# An antibody Fv against bacterial S-ribosylhomocysteine lyase

The surface this Fv covered on S-ribosylhomocysteine lyase spanned a set of strands, a neighbouring helix and a short glycine-containing loop. All structures and outcomes here were computational predictions, with no experimental check.

Target sequence: MEKIASFQVNHKKLNRGIYVSRFDEINGNYITTFDVRMKLPNREPVINIAELHTIEHLGATFLRNHPTKKDDIIYFGPMGCRTGFYLILKGKLESKDIVELMKEMFNFIK

Starting Fv: VH: EVQLLESGGDLIQPGGSLRLSCAASGVLFIVLILSWVRQAPGKGLEWVSIIFIMGETYYADSVKGRFTISRDNSKNTLYLQMHSLRAEDTAVYYCARVRSMGYMDVWGKGTTVTVSS VL: DIVMTQSPSFLSASVGDRVTITCRASQGIDYYLAWYQQKPGKAPKLLIQAASTLQSGVPSRFSGSGSGTEFTLTISSLQPEDFATYYCQQHYDTLSTFGQGTKVEIK

A model of the two together, with the target as the first chain:
Amino acid sequence: MEKIASFQVNHKKLNRGIYVSRFDEINGNYITTFDVRMKLPNREPVINIAELHTIEHLGATFLRNHPTKKDDIIYFGPMGCRTGFYLILKGKLESKDIVELMKEMFNFIK
Amino acid sequence: EVQLLESGGDLIQPGGSLRLSCAASGVLFIVLILSWVRQAPGKGLEWVSIIFIMGETYYADSVKGRFTISRDNSKNTLYLQMHSLRAEDTAVYYCARVRSMGYMDVWGKGTTVTVSS
Amino acid sequence: DIVMTQSPSFLSASVGDRVTITCRASQGIDYYLAWYQQKPGKAPKLLIQAASTLQSGVPSRFSGSGSGTEFTLTISSLQPEDFATYYCQQHYDTLSTFGQGTKVEIK
Repeated sequence: MEKIASFQVNHKKLNRGIYVSRFDEINGNYITTFDVRMKLPNREPVINIAELHTIEHLGATFLRNHPTKKDDIIYFGPMGCRTGFYLILKGKLESKDIVELMKEMFNFIK
Repeated sequence: EVQLLESGGDLIQPGGSLRLSCAASGVLFIVLILSWVRQAPGKGLEWVSIIFIMGETYYADSVKGRFTISRDNSKNTLYLQMHSLRAEDTAVYYCARVRSMGYMDVWGKGTTVTVSS
Repeated sequence: DIVMTQSPSFLSASVGDRVTITCRASQGIDYYLAWYQQKPGKAPKLLIQAASTLQSGVPSRFSGSGSGTEFTLTISSLQPEDFATYYCQQHYDTLSTFGQGTKVEIK
């Protein structure tokens, strides 16, 4: 039977930025969930629905075709609250490990 | 391949409570966005609730305050806890995988809830 | 909520006919509309997402078009196995909604 363990990080006062939200361990292998926060929850207007769909579509296209990271991408999708996106990668990572990837992605989207 | 299997449907009296389960297999559960969709006898599809990968939940107005969607990632299981059941809640309840763009590409077989005196 | 209205609610057609089902949204939803087929006693099956993107394994006689508020599902040559009820779904908003359905009967 596959052993699954999860550890969730609570960021009660998130600013814009990149944060680790959760680690999951599956059969000794880690995956890391990042909160890519673009709007302050409950303090700013949420991302426009059309913009949200555009970012998801183009961002997913960029990540799926990334020359070195494409095989490490597990998930990219919008938050239900529409203030950002979740990104899930293989490995036990920190926010600094995906800064360049996110800069590349958002430059591609522009 | 992704498979979803609902259970827990039953005959229950108005005002009663019932918990539905949806077991998921063939996929890493923690990346699933999951929804409940119901269909009353002879009627169309009605979206009920959705839960995102980090546990954010949203509900149709018709069930808000009475139904709670939840997930147990350690059991690969989605739940719908229903309270204060009414006759109009009588339906087949489907669980479905929701793709990040919002369409539902995998559906379970459904479980039947009947609310009757 | 975004209200989805299908027309017709019911239609009867012969094998080989071209069938068109219309779905109207109460506000603009760009192209984020899906079509589902449901046969009696079965769960719905996704046919089309994003107005026109055909799901893998769905026959090419099915096509979708439209954007904004008006969308169509077309079956170019109706087959006996296409007897079913068809639903549209806006997948633009998190609070998703379905049309009321169109029942297609084969003459």

Numbering is sequential along each chain, not by an antibody scheme. Each variant was built on the baseline, meaning the best design up to that point.

## The target helix and the binder loops around it

The first swap was M to S at position 101 of VH, where methionine had packed against target H53. It was predicted to be a wash, and the baseline stayed. Serine only grazed target H53 and E56, so the methionine contact was probably dispensable.

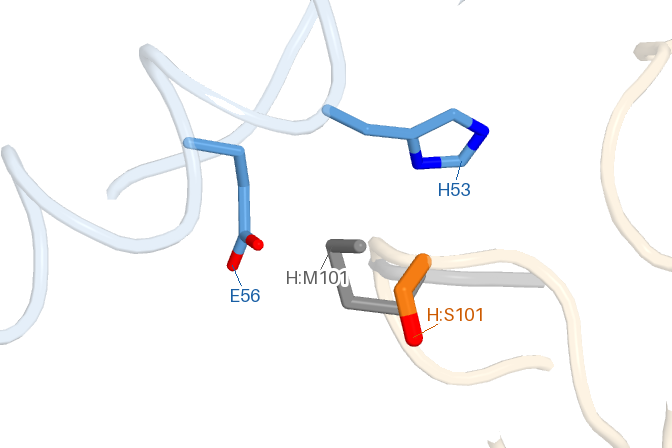
VH M to S at position 101 beside target H53 and E56, with the old side chain gray, the new one orange and target residues blue. The close-ups each come from a single predicted structure, whose polar contacts are dashed; only those that persist from model to model count as bonds in the text.

The next variant combined L to I at position 28 of VH with Y to L at positions 32 and 92 of VL. These residues had touched target I26, H53, and both I49 and H53, respectively. Predicted engagement waned. VH I28 merely brushed target I74, both VL leucines packed on target I49, and the backbone hydrogen bond from VL 92 moved from target H53 to R82. Several CDR-H2 contacts also disappeared, suggesting a shifted pose that no single swap could be blamed for.

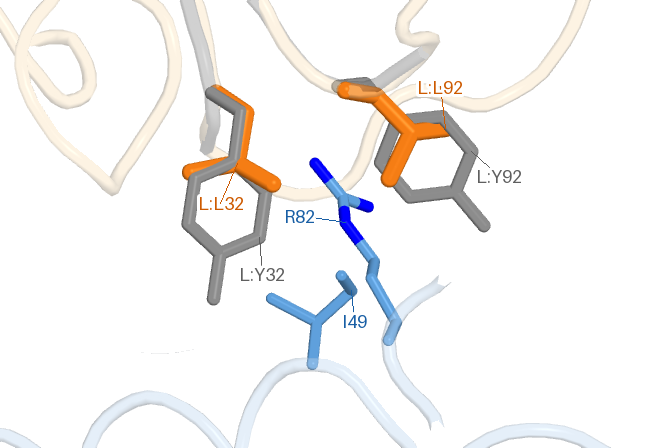
VL Y to L at positions 32 and 92 near target I49 and R82, with the old binder laid onto the new pose.

M to S at position 101 of VH returned, joined in VL by Y to F at position 92 and T to R at position 94. The methionine and tyrosine had sat on the target helix, while the threonine had hydrogen-bonded to target R82. Modelled binding improved, and all three swaps entered the baseline. VL F92 covered target I49, A50 and H53 and kept the backbone bond to H53. VL R94 packed on target G80 and bonded to its backbone, despite the like charge of target R82 nearby. Since the serine alone had been neutral, the gain probably came from one or both VL swaps.

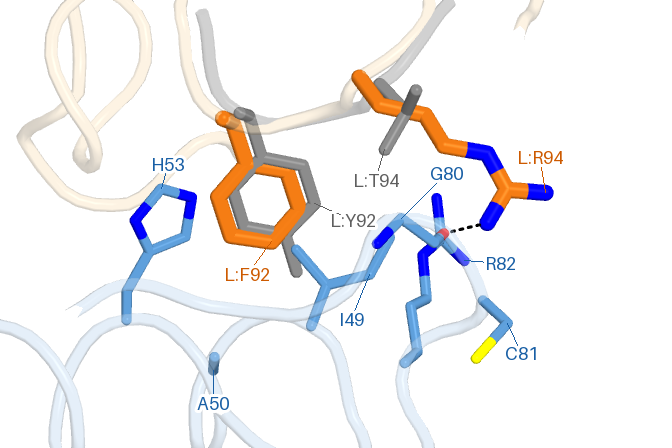
VL Y to F at position 92 and T to R at position 94, with target I49, A50, H53, G80, C81 and R82.

Then came Y to H at position 32 of VL, whose ring had rested on target H53. This variant was predicted to bind about as well as the baseline and was not kept. Histidine made the same contact, so the tyrosine hydroxyl seemed unimportant.

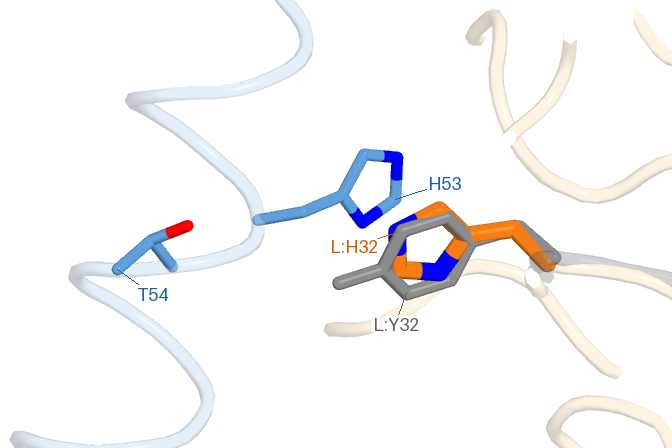
VL Y to H at position 32, with target H53 and T54.

S to P at position 100 of VH replaced a serine that had packed on and hydrogen-bonded to target E56. The variant showed improved predicted binding and became the baseline. Proline gave up that bond but packed against target E56, Y75 and G77. The broader fit, perhaps helped by a stiffer CDR-H3, apparently outweighed the loss.

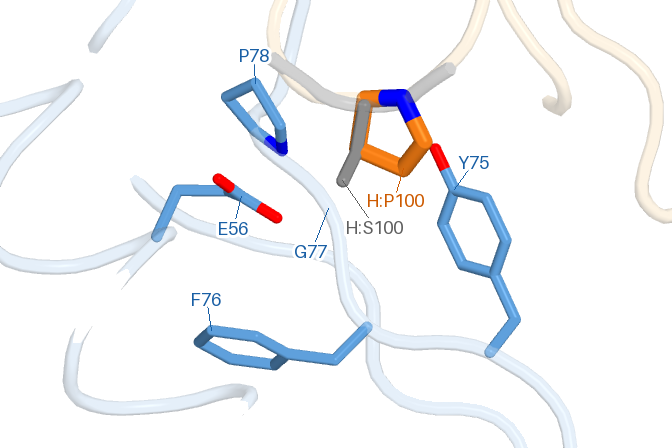
VH S to P at position 100, with target E56, Y75, F76, G77 and P78.

## The glycine loop and the strand edge

Y to T at position 58 of VH was paired with D to I at position 93 of VL. The tyrosine had packed on target G80 and bonded to the backbone of G80 and C81, and the aspartate had formed a salt bridge with target R82. The model expected binding to fall sharply. VH T58 made no lasting contact, and VL I93 packed on target I49. Losing polar anchors on the loop was the likely cause, though their shares could not be separated.

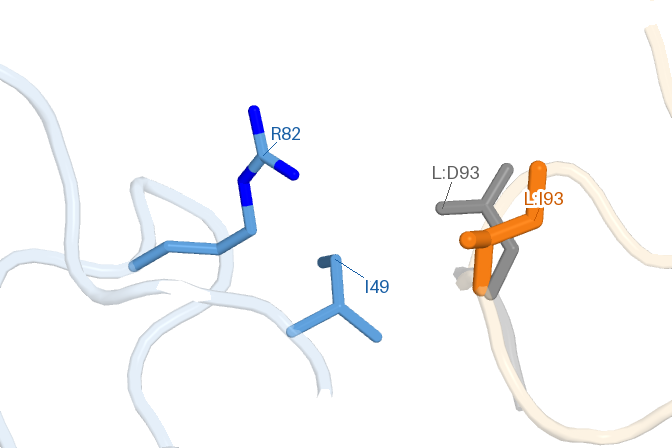
VL D to I at position 93, with target I49 and R82.

Three VH swaps followed: F to S at position 52, Y to Q at position 58 and S to N at position 101. Both rings had lain against target G80, while the serine had skimmed target H53 and E56. The combination was a large predicted setback. Neither VH S52 nor Q58 held a contact, VH N101 stayed marginal, and VL R94 lost its bond to target G80. Glycine leaves the backbone exposed, which probably suited flat aromatic partners.

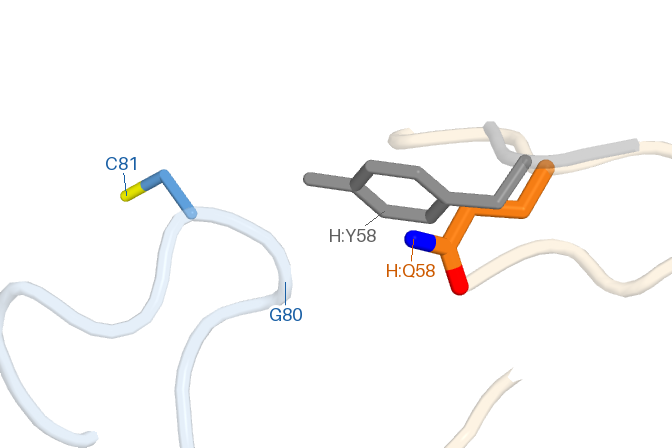
VH Y to Q at position 58, with target G80 and C81.

I to L at position 30 of VH changed a residue that had packed on target D24. Computed engagement was essentially unchanged, so isoleucine stayed. Leucine touched target D24 and I31, suggesting room for either shape.

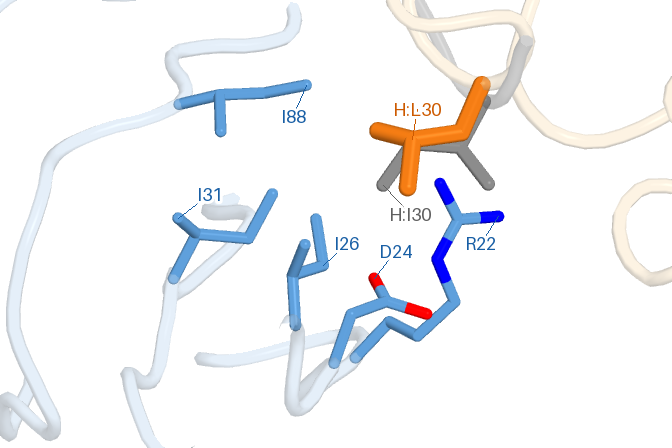
VH I to L at position 30, with target R22, D24, I26, I31 and I88.

L to I at position 28 of VH came back alongside D to P at position 93 of VL, altering the partners of target I26 and R82, respectively. Predicted binding deteriorated badly. VH I28 hardly reached target I26, and VL P93 packed on target H53 and P78 with no salt bridge. Neighbouring VL F92 lost its contact with target A50 and its backbone bond to H53, so proline may also have distorted CDR-L3.

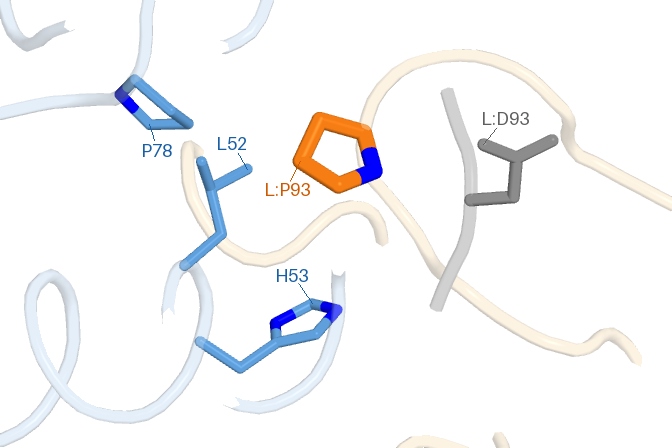
VL D to P at position 93 near target L52, H53 and P78, with the old binder laid onto the new pose.

Another variant carried L to D at position 28 of VH and R to S at position 94 of VL. The leucine had touched target I26, and the arginine had gripped target G80. It was predicted to bind far more loosely, although the model could not place it reliably, leaving its contacts unknown. A charge beside a hydrophobic patch and a lost loop contact were both plausible causes.

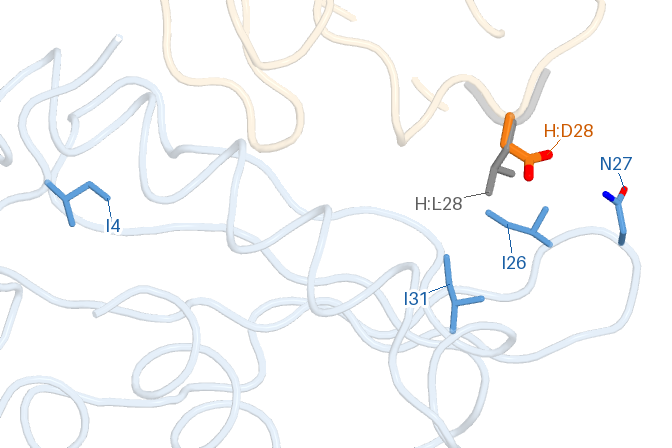
VH L to D at position 28, with target I4, I26, N27 and I31.

## The sheet face and the helix flank

E to D at position 56 of VH went in with Y to R at position 32 of VL. The glutamate had bonded to target Y86 and the G80 backbone, and the tyrosine had packed on target H53. The variant showed greatly reduced predicted binding. The shorter VH D56 kept target G80 but lost Y86. VL R32 bonded to the target H53 backbone and formed a salt bridge with target E56, yet VH P100 lost target G77 and VL F92 lost target A50. The new polar contacts apparently could not offset those losses.

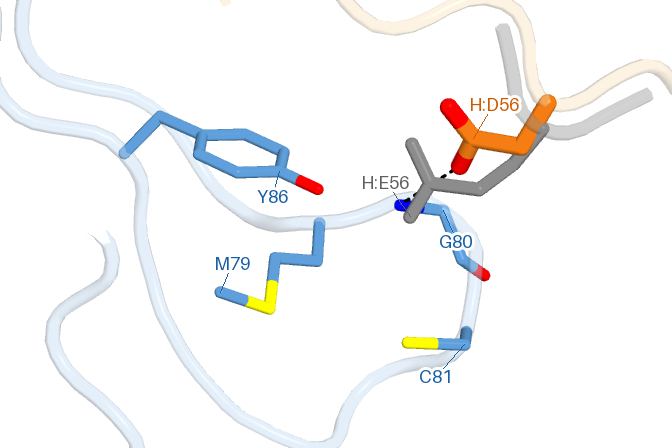
VH E to D at position 56, with target M79, G80, C81 and Y86.

Next in VH were V to I at position 31 and I to L at position 53. Valine had touched target Y75, while isoleucine had packed on target Y75, Y86 and I88 and made a backbone bond to R22. The model expected binding to fall. VH I31 moved onto target I74 and I88, and VH L53 kept only Y75. Shape probably mattered here as much as hydrophobicity.

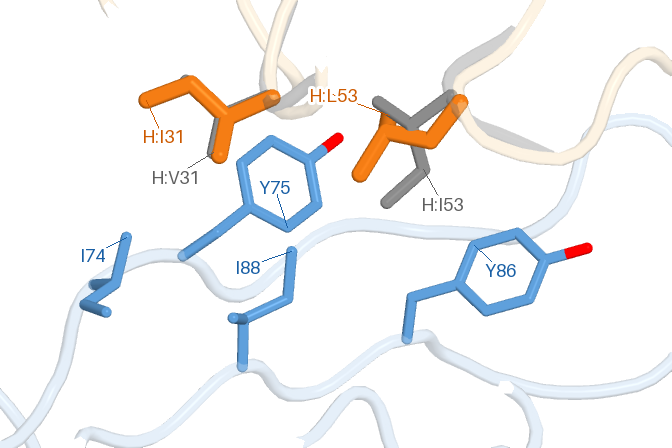
VH V to I at position 31 and I to L at position 53, with target I74, Y75, Y86 and I88.

Y to E at position 32 of VL, again at the contact with target H53, was likely a wash by the model's estimate, and tyrosine stayed. Glutamate still packed on H53, and VH E56 gained a bond to the target C81 backbone. A ring was apparently optional at VL 32.

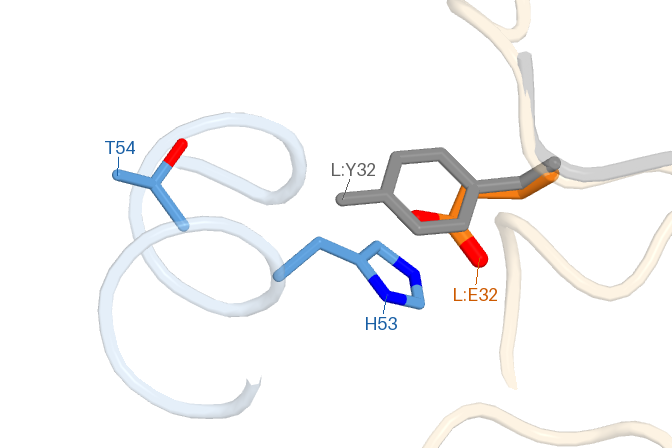
VL Y to E at position 32, with target H53 and T54.

P to G at position 100 of VH was combined with Y to R at position 32 of VL. Proline had packed on target E56, Y75 and G77, and tyrosine on target H53. Predicted engagement dropped steeply. VH G100 only grazed target E56 and P78, while VL R32 packed on H53. Lost proline packing was a plausible cause, but VL F92 again lost target A50, so the arginine may have contributed.

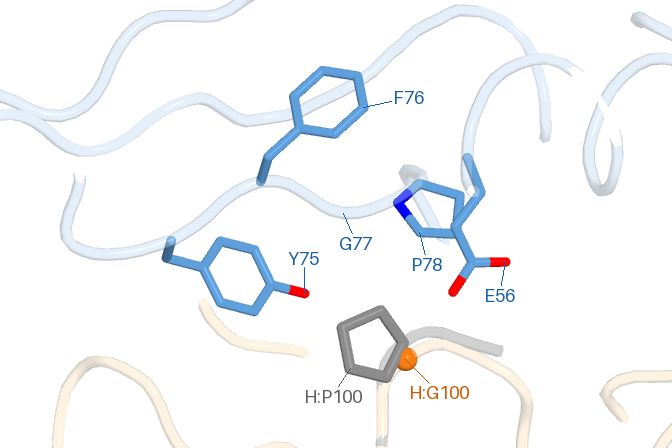
VH P to G at position 100, with target E56, Y75, F76, G77 and P78.

V to A at position 31 of VH was tried with D to Y at position 30 of VL. Valine had packed on target Y75, and aspartate had made no stable contact. Modelled binding improved, and both swaps were kept. VH A31 still touched target Y75, and VL Y30 reached target A50. VH L28 gained target I31 and I74, and VH I33 gained Y75. The smaller alanine may have let CDR-H1 settle closer, though the added ring could equally explain the gain.

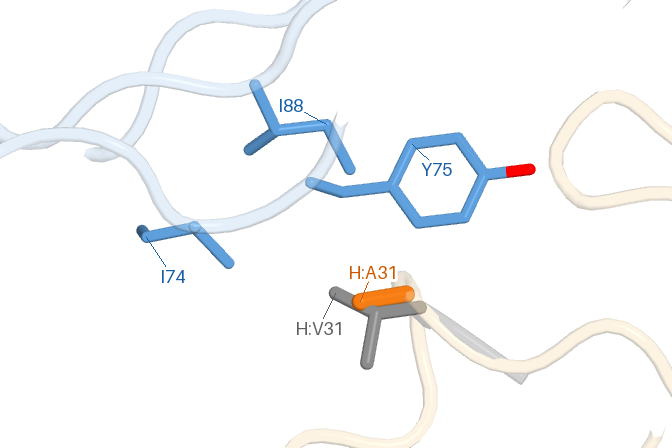
VH V to A at position 31, with target I74, Y75 and I88.

## The whole interface

That last variant was the best overall, with a confidently modelled interface and far better predicted binding than the start. It carried A31, P100 and S101 in VH, and Y30, F92 and R94 in VL.

Final Fv: VH: EVQLLESGGDLIQPGGSLRLSCAASGVLFIALILSWVRQAPGKGLEWVSIIFIMGETYYADSVKGRFTISRDNSKNTLYLQMHSLRAEDTAVYYCARVRPSGYMDVWGKGTTVTVSS VL: DIVMTQSPSFLSASVGDRVTITCRASQGIYYYLAWYQQKPGKAPKLLIQAASTLQSGVPSRFSGSGSGTEFTLTISSLQPEDFATYYCQQHFDRLSTFGQGTKVEIK

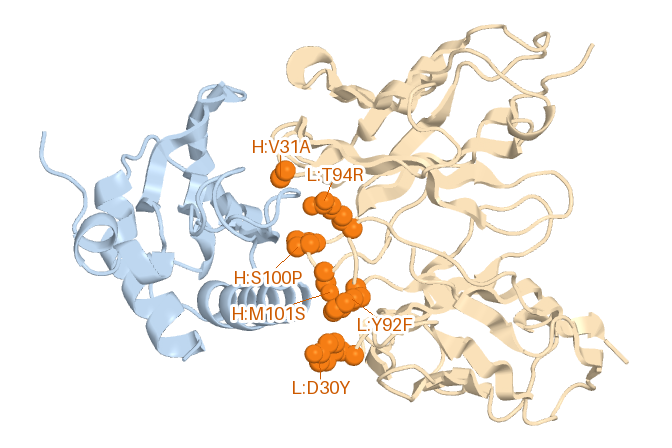
The final complex, with the target pale blue, the binder pale orange and side chains that differ from the start as orange spheres.

On the target's strands, the predictions favored well-fitted hydrophobic residues: VH L28 against I31 and I74, a small VH 31 against Y75, and VH I53 across Y75, Y86 and I88. Proline at VH 100, beside target E56, Y75 and G77, was the only gain traced to a single swap.

At the target's G80 to R82 loop, they favored aromatics at VH 52 and 58, a glutamate at VH 56 long enough to reach target Y86, aspartate at VL 93 for target R82, and arginine at VL 94. On the helix, they favored rings at VL 30 and 92 over target I49, A50 and H53. VH 30, VH 101 and VL 32 tolerated some variation.

The predictions argued against stripping the loop of its aromatic or acidic partners, replacing VH L28, I53 or P100, and putting arginine at VL 32. All of those warnings came from combined swaps, so the cost of each alone remained uncertain.